Engineer: The target is a PIN domain-containing protein from Paenibacillaceae: MTRNHSGYLFDSNIVIAILDNDHAAVKLVRQAQEEQRRIFFSTITECEVLSGVKHNQFLIAERLFSPRHMIHVDSAVSRKAASMQSEQRSKGRKIKTPDALIIATASTANLVLVSRDSDMNFVTNEYGMTLLKI

The starting nanobody, numbered sequentially, is: QVQLVESGGGLVQAGDSLRLSCAASGLTDSIFFLGWFRQAPGREREFVASIFLILGDTYGTDSVKGRFAISRDNAKNTMYLQMNSLKPEDTAVYYCAAKEGATDLDEWDYWGQGTQVTVSS

Here is the predicted structure of the unmutated complex.
């Protein structure tokens, strides 16, 4: 196992960008392969992406969500997401449940969260997570 | 410009092995798949195996599963098809192909000229 090579958890916006052949997203994937970083997806992301893809992208989207790259939501992740939502609500920040589950997945699995969503900046300062924005 | 050149075809006997090579040049980051197809006389071209370059996973059609293995040498930009336990039914022209982007998985964008594999009984 190589040191300093945490895996990535891609959120829905990153997967959509890959499917749209976005230059920055595709370059990140190539860099992850060069650095031997594993790429993972939450089953929440699988749901969000597959429900929205065009019919001619569906088979390729399914290839992205092969089982070896999937992380399921279990009770531990759900409870962590609930705790984060409750804590942030008391500070005036509403986190949507899918986002909270994805954030909790990355936190529990010690993965770098990869996102384009500016609403996720708080995870670094408040939860000590690594966020990579592209 | 993407260019694909196959080599390694030939005449072999049933049960033999062959390794096909595909020299690829001009690949961009937007090439999502490299793969092999084949076409026997009088039949439509069919999918054999592919590498999904985004995640590195490989896929193969059922008729070759366990006998053929696709691989890639990143340093040489070369894709291989290792064909073991060859059968007369594997006789075909084998084509290397590349697919750009994430749409229409049945439509591949770049093709080599093909290499003949003939398996005698």
């Amino acid at each position: 196992m190589t040191r300093n090579h945490s895996g990535y958890l891609f959120d829905s916006n990153i997967v959509i960008a890959i499917l749209d052949n976005d230059h920055a997203a595709v370059k990140l994937v190539r860099q992850a392969q060069e650095e031997q970083r594993r790429i993972f997806f939450s089953t929440i992301t699988e749901c969000e992406v597959l429900s929205g893809v065009k019919h001619n992208q569906f088979l390729i989207a399914e290839r992205l969500f092969s089982p070896r790259h999937m992380i399921h939501v279990d009770s531990a992740v759900s409870r962590k997401a609930a705790s984060m939502q409750s804590e942030q609500r008391s500070k005036g920040r509403k986190i949507k449940t899918p986002d909270a589950l994805i954030i909790a997945t990355a936190s529990t699995a010690n993965l770098v969260l990869v996102s384009r969503d500016s609403d996720m900046n708080f995870v670094t300062n408040e939860y000590g997570m690594t966020l990579l924005k592209i | 410009q993407v260019q694909l050149v196959e080599s390694g075809g030939g005449l072999v006997q049933a049960g033999d092995s062959l390794r096909l090579s595909c020299a690829a040049s001009g690949l961009t980051d937007s090439i999502f798949f490299l793969g092999w197809f084949r076409q026997a006389p009088g039949r439509e071209r069919e999918f054999v195996a592919s590498i999904f370059l985004i995640l590195g996973d490989t896929y193969g059609t059922d008729s070759v599963k366990g006998r053929f293995a696709i691989s890639r040498d990143n340093a040489k930009n070369t894709m291989y098809l290792q064909m073991n336990s060859l059968k007369p039914e594997d006789t075909a022209v084998y084509y290397c192909a590349a697919k750009e982007g994430a749409t229409d998985l049945d439509e591949w964008d770049y093709w080599g000229q093909g290499t003949q594999v003939t398996v005698s009984s």

Analyst: Every structure and outcome here is computed, and none has been confirmed by experiment.

Engineer: What do E100D and A102L do in the binder's CDR3?

Analyst: Together they are predicted to be very damaging. Neither acid at position 100 holds a steady target contact. Leu102 keeps alanine's contacts with target Leu19 and Ile60 and adds Ile18, but binder Phe32 loses Ile18 and binder Asp29 loses its salt bridge to Arg30. Leucine may crowd its neighbours, though the substitutions can't be judged separately.

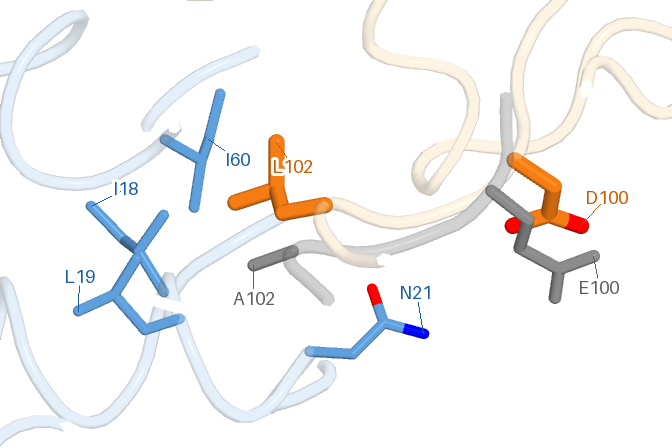
A102L and E100D with target Ile18, Leu19, Asn21 and Ile60; old side chains are gray, new ones orange and target residues blue. In every panel, a dashed line is a polar contact in that particular model; the text counts only contacts that most of the models share.

Engineer: How about F52L in CDR2 with L105F in CDR3?

Analyst: The pair is predicted to be tolerated, without a gain, so it isn't kept. The smaller Leu52 still meets target Arg63 and Leu64 but no longer reaches Ile60. Phe105 covers target Leu59 and Ile60 as leucine does. Both positions stay hydrophobic, which may be enough.

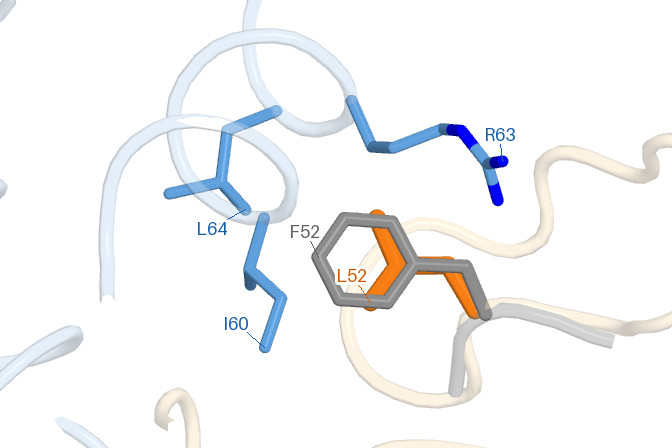
F52L beside target Ile60, Arg63 and Leu64.

Engineer: And L55F with Y59H, both in CDR2?

Analyst: That mutant comes out far behind in the prediction. Leu55 sits in a largely hydrophobic patch of target Ile39, Phe41, Leu64 and His69; phenylalanine keeps these and adds Val29. His59, like tyrosine, lies against target Arg63. Farther off, binder Ser50 gains a hydrogen bond to Arg63, while binder Asp104 loses its hold on Asn56. The bulkier ring may shift the binder.

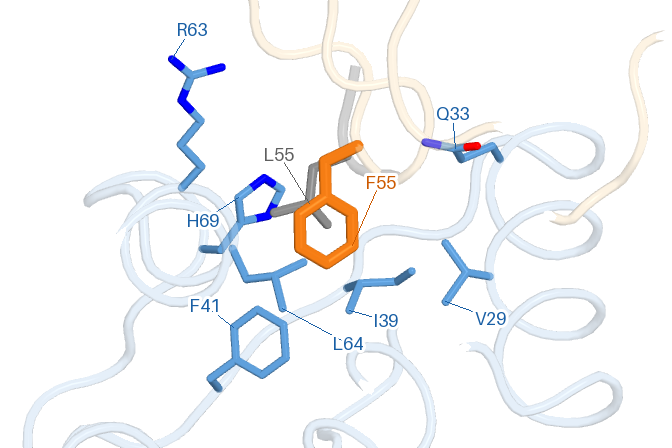
L55F among target Val29, Ile39, Phe41, Leu64 and His69.

Engineer: What if F52Y is paired with L55A?

Analyst: It is predicted to bind much worse, and its placement is too uncertain to read contacts from. Tyrosine brings a hydroxyl to where Phe52 meets target Ile60, Arg63 and Leu64, and alanine removes most of Leu55's hydrophobic surface. Either could be costly.

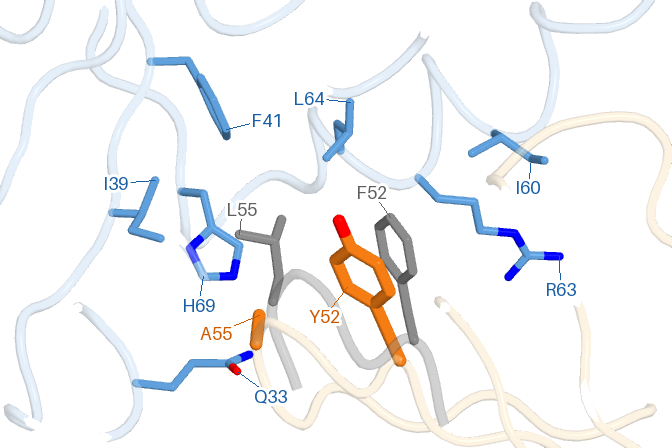
L55A and F52Y, laid onto the earlier design's pose, near target Ile39, Phe41, Ile60 and Leu64.

Engineer: Next is I54L in CDR2 with A102N.

Analyst: The prediction is about level, so the working design stays. Leu54 retains target Val29 and the backbone hydrogen bond to Gln33, but loses Leu64. Asn102 trades alanine's hydrophobic contacts for a backbone hydrogen bond to target Asn56. Binder Phe32 and Phe33 find new partners along the target's Leu59 to Arg63 stretch, perhaps compensating.

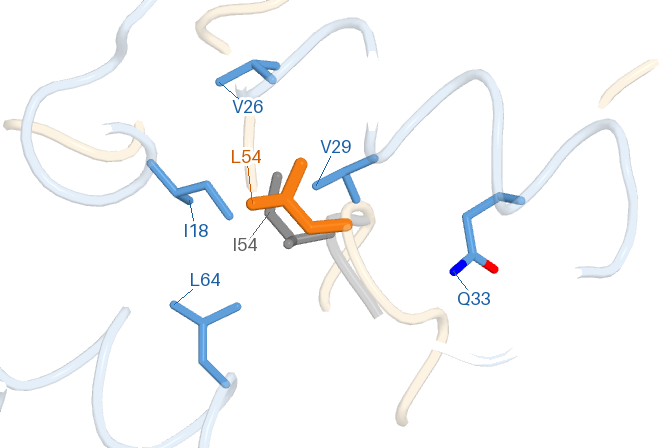
I54L near target Val29, Gln33 and Leu64.

Engineer: What about S30A alone, in CDR1?

Analyst: It makes no real difference to the prediction and isn't adopted. Serine and alanine both only graze target Asn21, so the hydroxyl seems to contribute little.

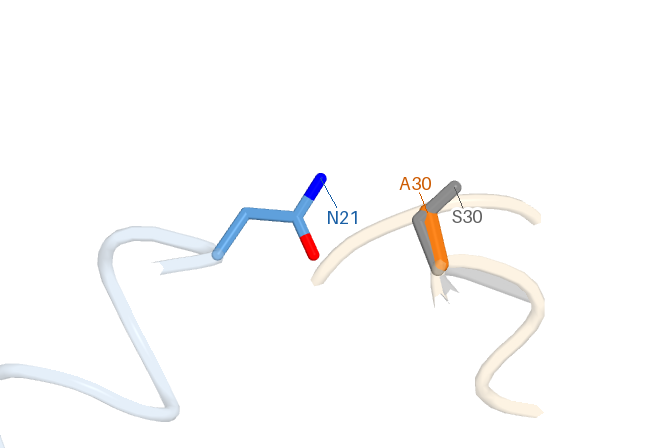
S30A next to target Asn21.

Engineer: What does L55G do?

Analyst: The mutant falls far behind in the prediction. Glycine makes a backbone hydrogen bond to target Arg68 but gives up all of leucine's packing, and binder Ile54 loses its bond to Gln33. As a lone substitution, it suggests that this patch needs a side chain, though glycine's flexibility may also hurt.

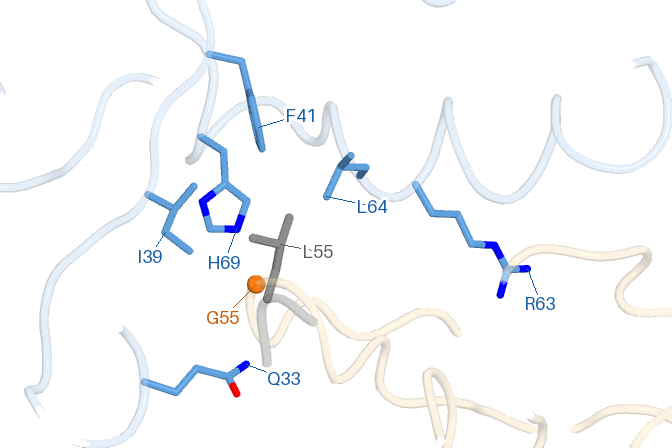
L55G with target Gln33, Ile39, Phe41, Leu64 and His69.

Engineer: And F33A in CDR1?

Analyst: It is predicted to be damaging. Phe33 rests against target Ile60, whereas alanine has no lasting contact. Binder Phe32 picks up Ile60 but lets go of Val26, and CDR2's contacts shift too. The ring probably helps position the loops as well as covering Ile60.

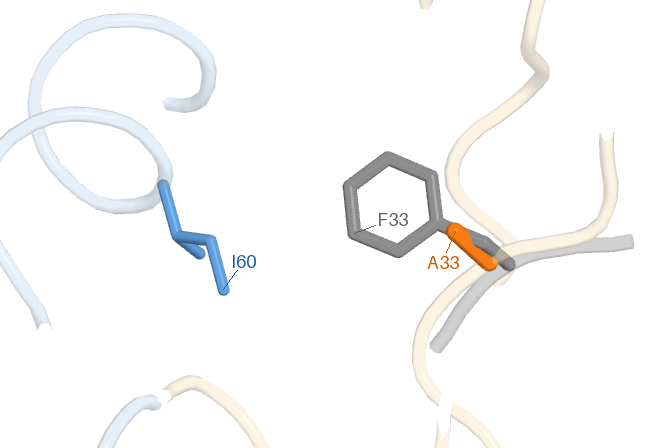
F33A beside target Ile60.

Engineer: How does L55V with L105I fare?

Analyst: This pair is predicted to be advantageous and becomes the working design. Val55 gives up target Ile39 but keeps Phe41, Leu64 and His69, and its backbone now hydrogen-bonds to Arg68 and His69. Ile105 adds target Arg63 to Leu59 and Ile60, while binder Ala102 loses Ile60. Valine may let the backbone approach while still supplying hydrophobic surface, but the credit belongs to the pair.

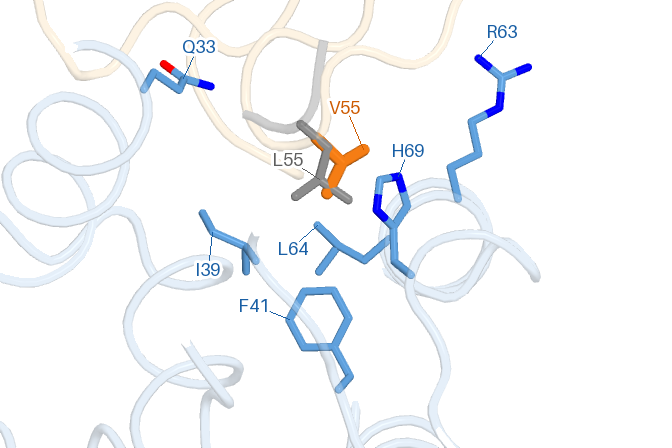
L55V with target Ile39, Phe41, Leu64 and His69.

Engineer: On that background, what about D57G and Y59W in CDR2?

Analyst: Predicted binding is much worse. In the working design, Asp57 hydrogen-bonds to target Ser66 and His69 and forms a salt bridge with Arg68; glycine does none of this. Trp59 keeps tyrosine's contact with target Arg63. The lost polar bonds are the likelier cause, though tryptophan's bulk could contribute.

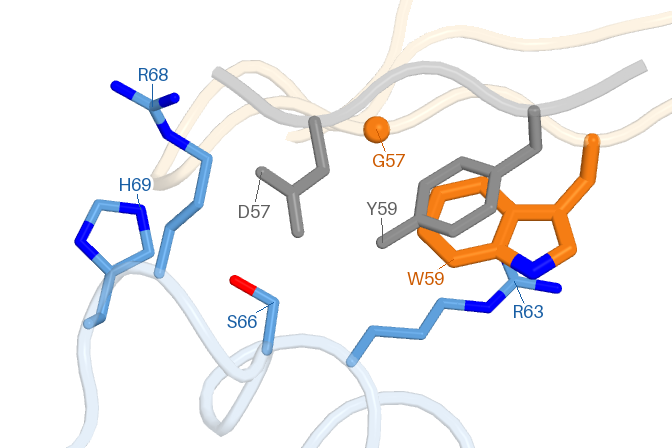
D57G and Y59W with target Arg63, Ser66, Arg68 and His69.

Engineer: And D57N with A102I?

Analyst: These are predicted to be severely damaging, and the binder has no reliable modelled position. Asparagine removes the charge facing target Arg68, while isoleucine puts a branched side chain where the small Ala102 meets target Leu19. Those are plausible causes, but there are no contacts to check them against.

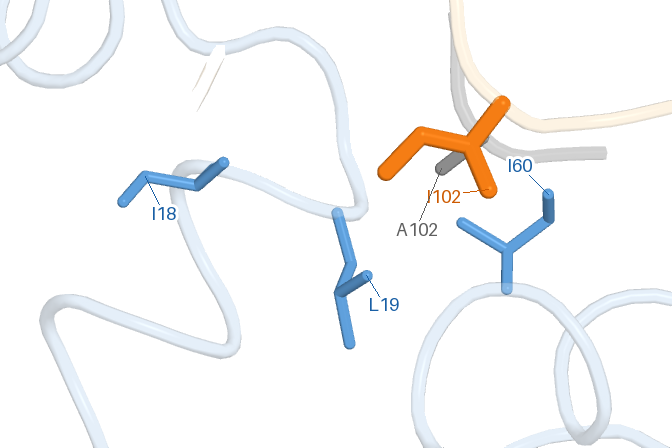
A102I near target Ile18, Leu19 and Ile60.

Engineer: What happens with F32Y in CDR1 and I105L, which restores the starting leucine?

Analyst: The mutant comes out behind in the prediction. Tyr32 keeps phenylalanine's contacts with target Ile18 and Val26, and adds hydrogen bonds to Asn21 and the Ile18 backbone. Leu105 touches the same residues as isoleucine. The contacts don't explain the loss, and either substitution could be responsible.

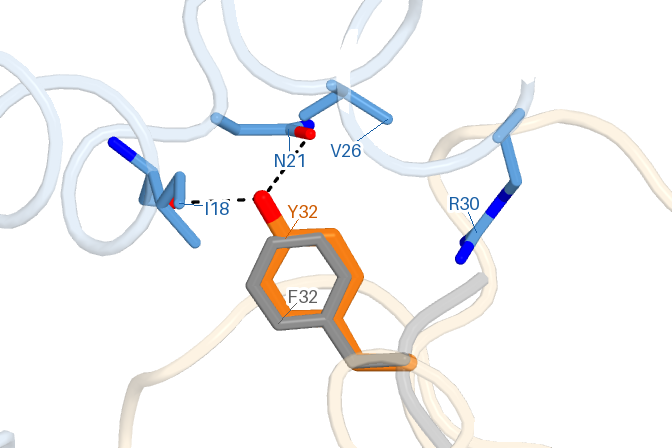
F32Y among target Ile18, Asn21 and Val26.

Engineer: What about S30G and I31T in CDR1?

Analyst: Both together are tolerated in the prediction, with no gain to carry forward. Gly30 brushes target Val26 as well as Asn21, and Thr31 keeps isoleucine's backbone hydrogen bond to target Arg30. A bond made by the backbone can survive a change of side chain, which may explain the tolerance.

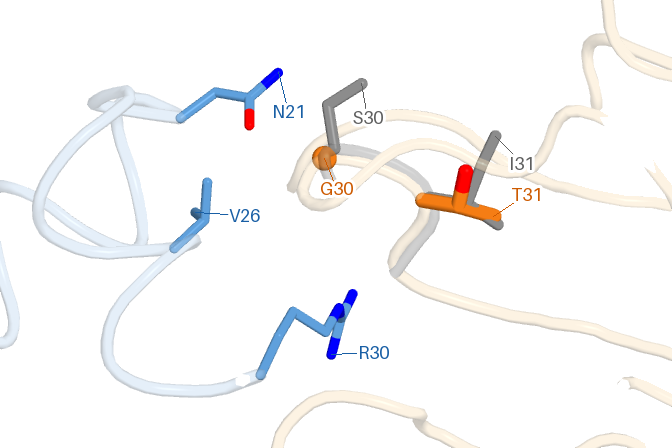
S30G and I31T near target Asn21, Val26 and Arg30.

Engineer: And D29Y in the same loop?

Analyst: It is predicted to bind better, and joins the working design. Asp29 touches target Val26 and forms a salt bridge with Arg30. Tyrosine gives these up, but lies along Lys27, Arg30 and Gln31, hydrogen-bonds to Gln31 and keeps the backbone bond to Arg30. Binder Thr28, Leu53 and Ile54 also engage Arg30, although CDR2's backbone bonds to Gln33 disappear. Broad cover of this helix seems worth more than an exposed charge pair.

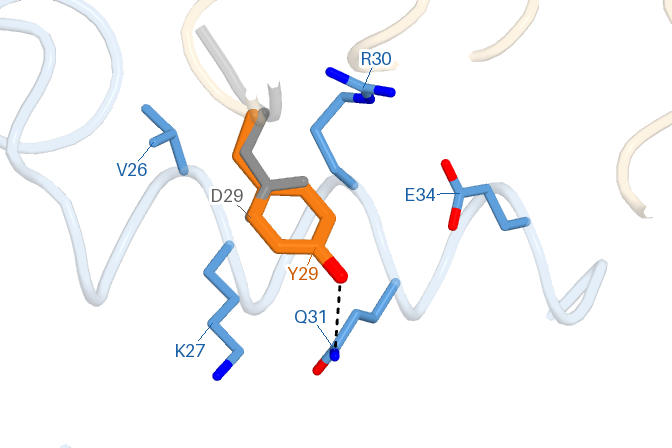
D29Y along target Val26, Lys27, Arg30 and Gln31.

Engineer: What does D57N do by itself?

Analyst: The prediction puts it behind the working design. Asparagine keeps the hydrogen bond to target Ser66, but loses aspartate's bond to His69 and salt bridge with Arg68. Binder framework Arg72 also loses its salt bridge with target Glu34. The two side chains are similar in shape, so the negative charge probably matters.

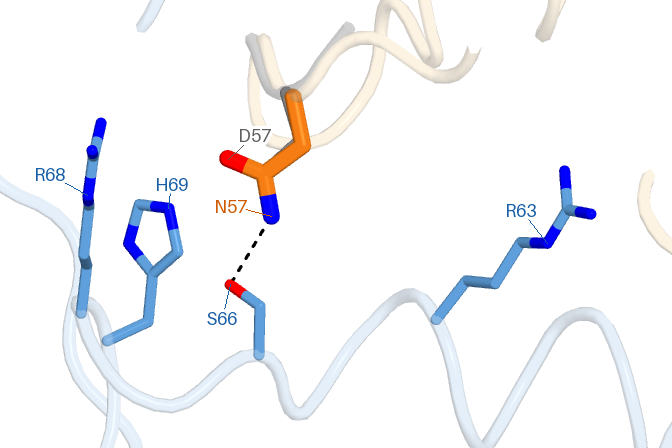
D57N with target Ser66, Arg68 and His69.

Engineer: Which design is best overall?

Analyst: The one carrying D29Y, L55V and L105I, which comes out far ahead of the start with a confidently predicted interface: QVQLVESGGGLVQAGDSLRLSCAASGLTYSIFFLGWFRQAPGREREFVASIFLIVGDTYGTDSVKGRFAISRDNAKNTMYLQMNSLKPEDTAVYYCAAKEGATDIDEWDYWGQGTQVTVSS

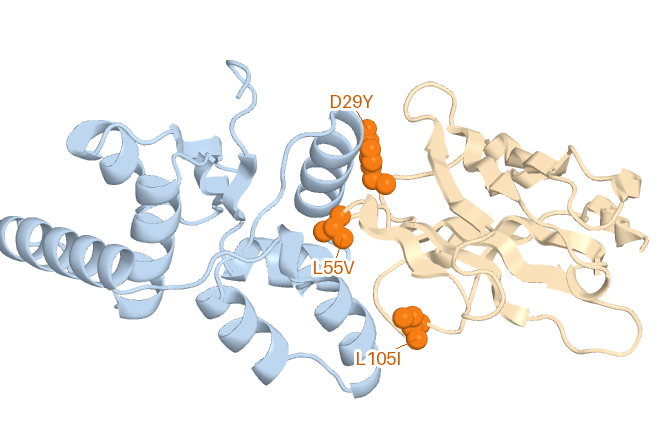
The final complex, with the target pale blue, the binder pale orange and side chains that differ from the start as orange spheres.

Engineer: So what does this target want from a binder?

Analyst: The predictions favor hydrophobic cover of its helices: binder Phe32 on target Ile18 and Val26, Phe33 on Ile60, and Phe52 and Ile105 around Ile60 and Arg63, with Ile54 against Val29 and Leu64. They favor a medium-sized aliphatic residue at binder position 55, facing target Phe41 and His69, with valine in the best design. For polar contacts, they prefer binder Asp57 beside target Ser66, Arg68 and His69, and binder Tyr29 along Lys27, Arg30 and Gln31. Binder positions 30 and 31 appear forgiving.

They argue against stripping the side chain from binder position 33 or 55, or the charge from 57. Phenylalanine or alanine at 55 and larger hydrophobic residues at 102 also look unfavorable, though these appear only in paired substitutions.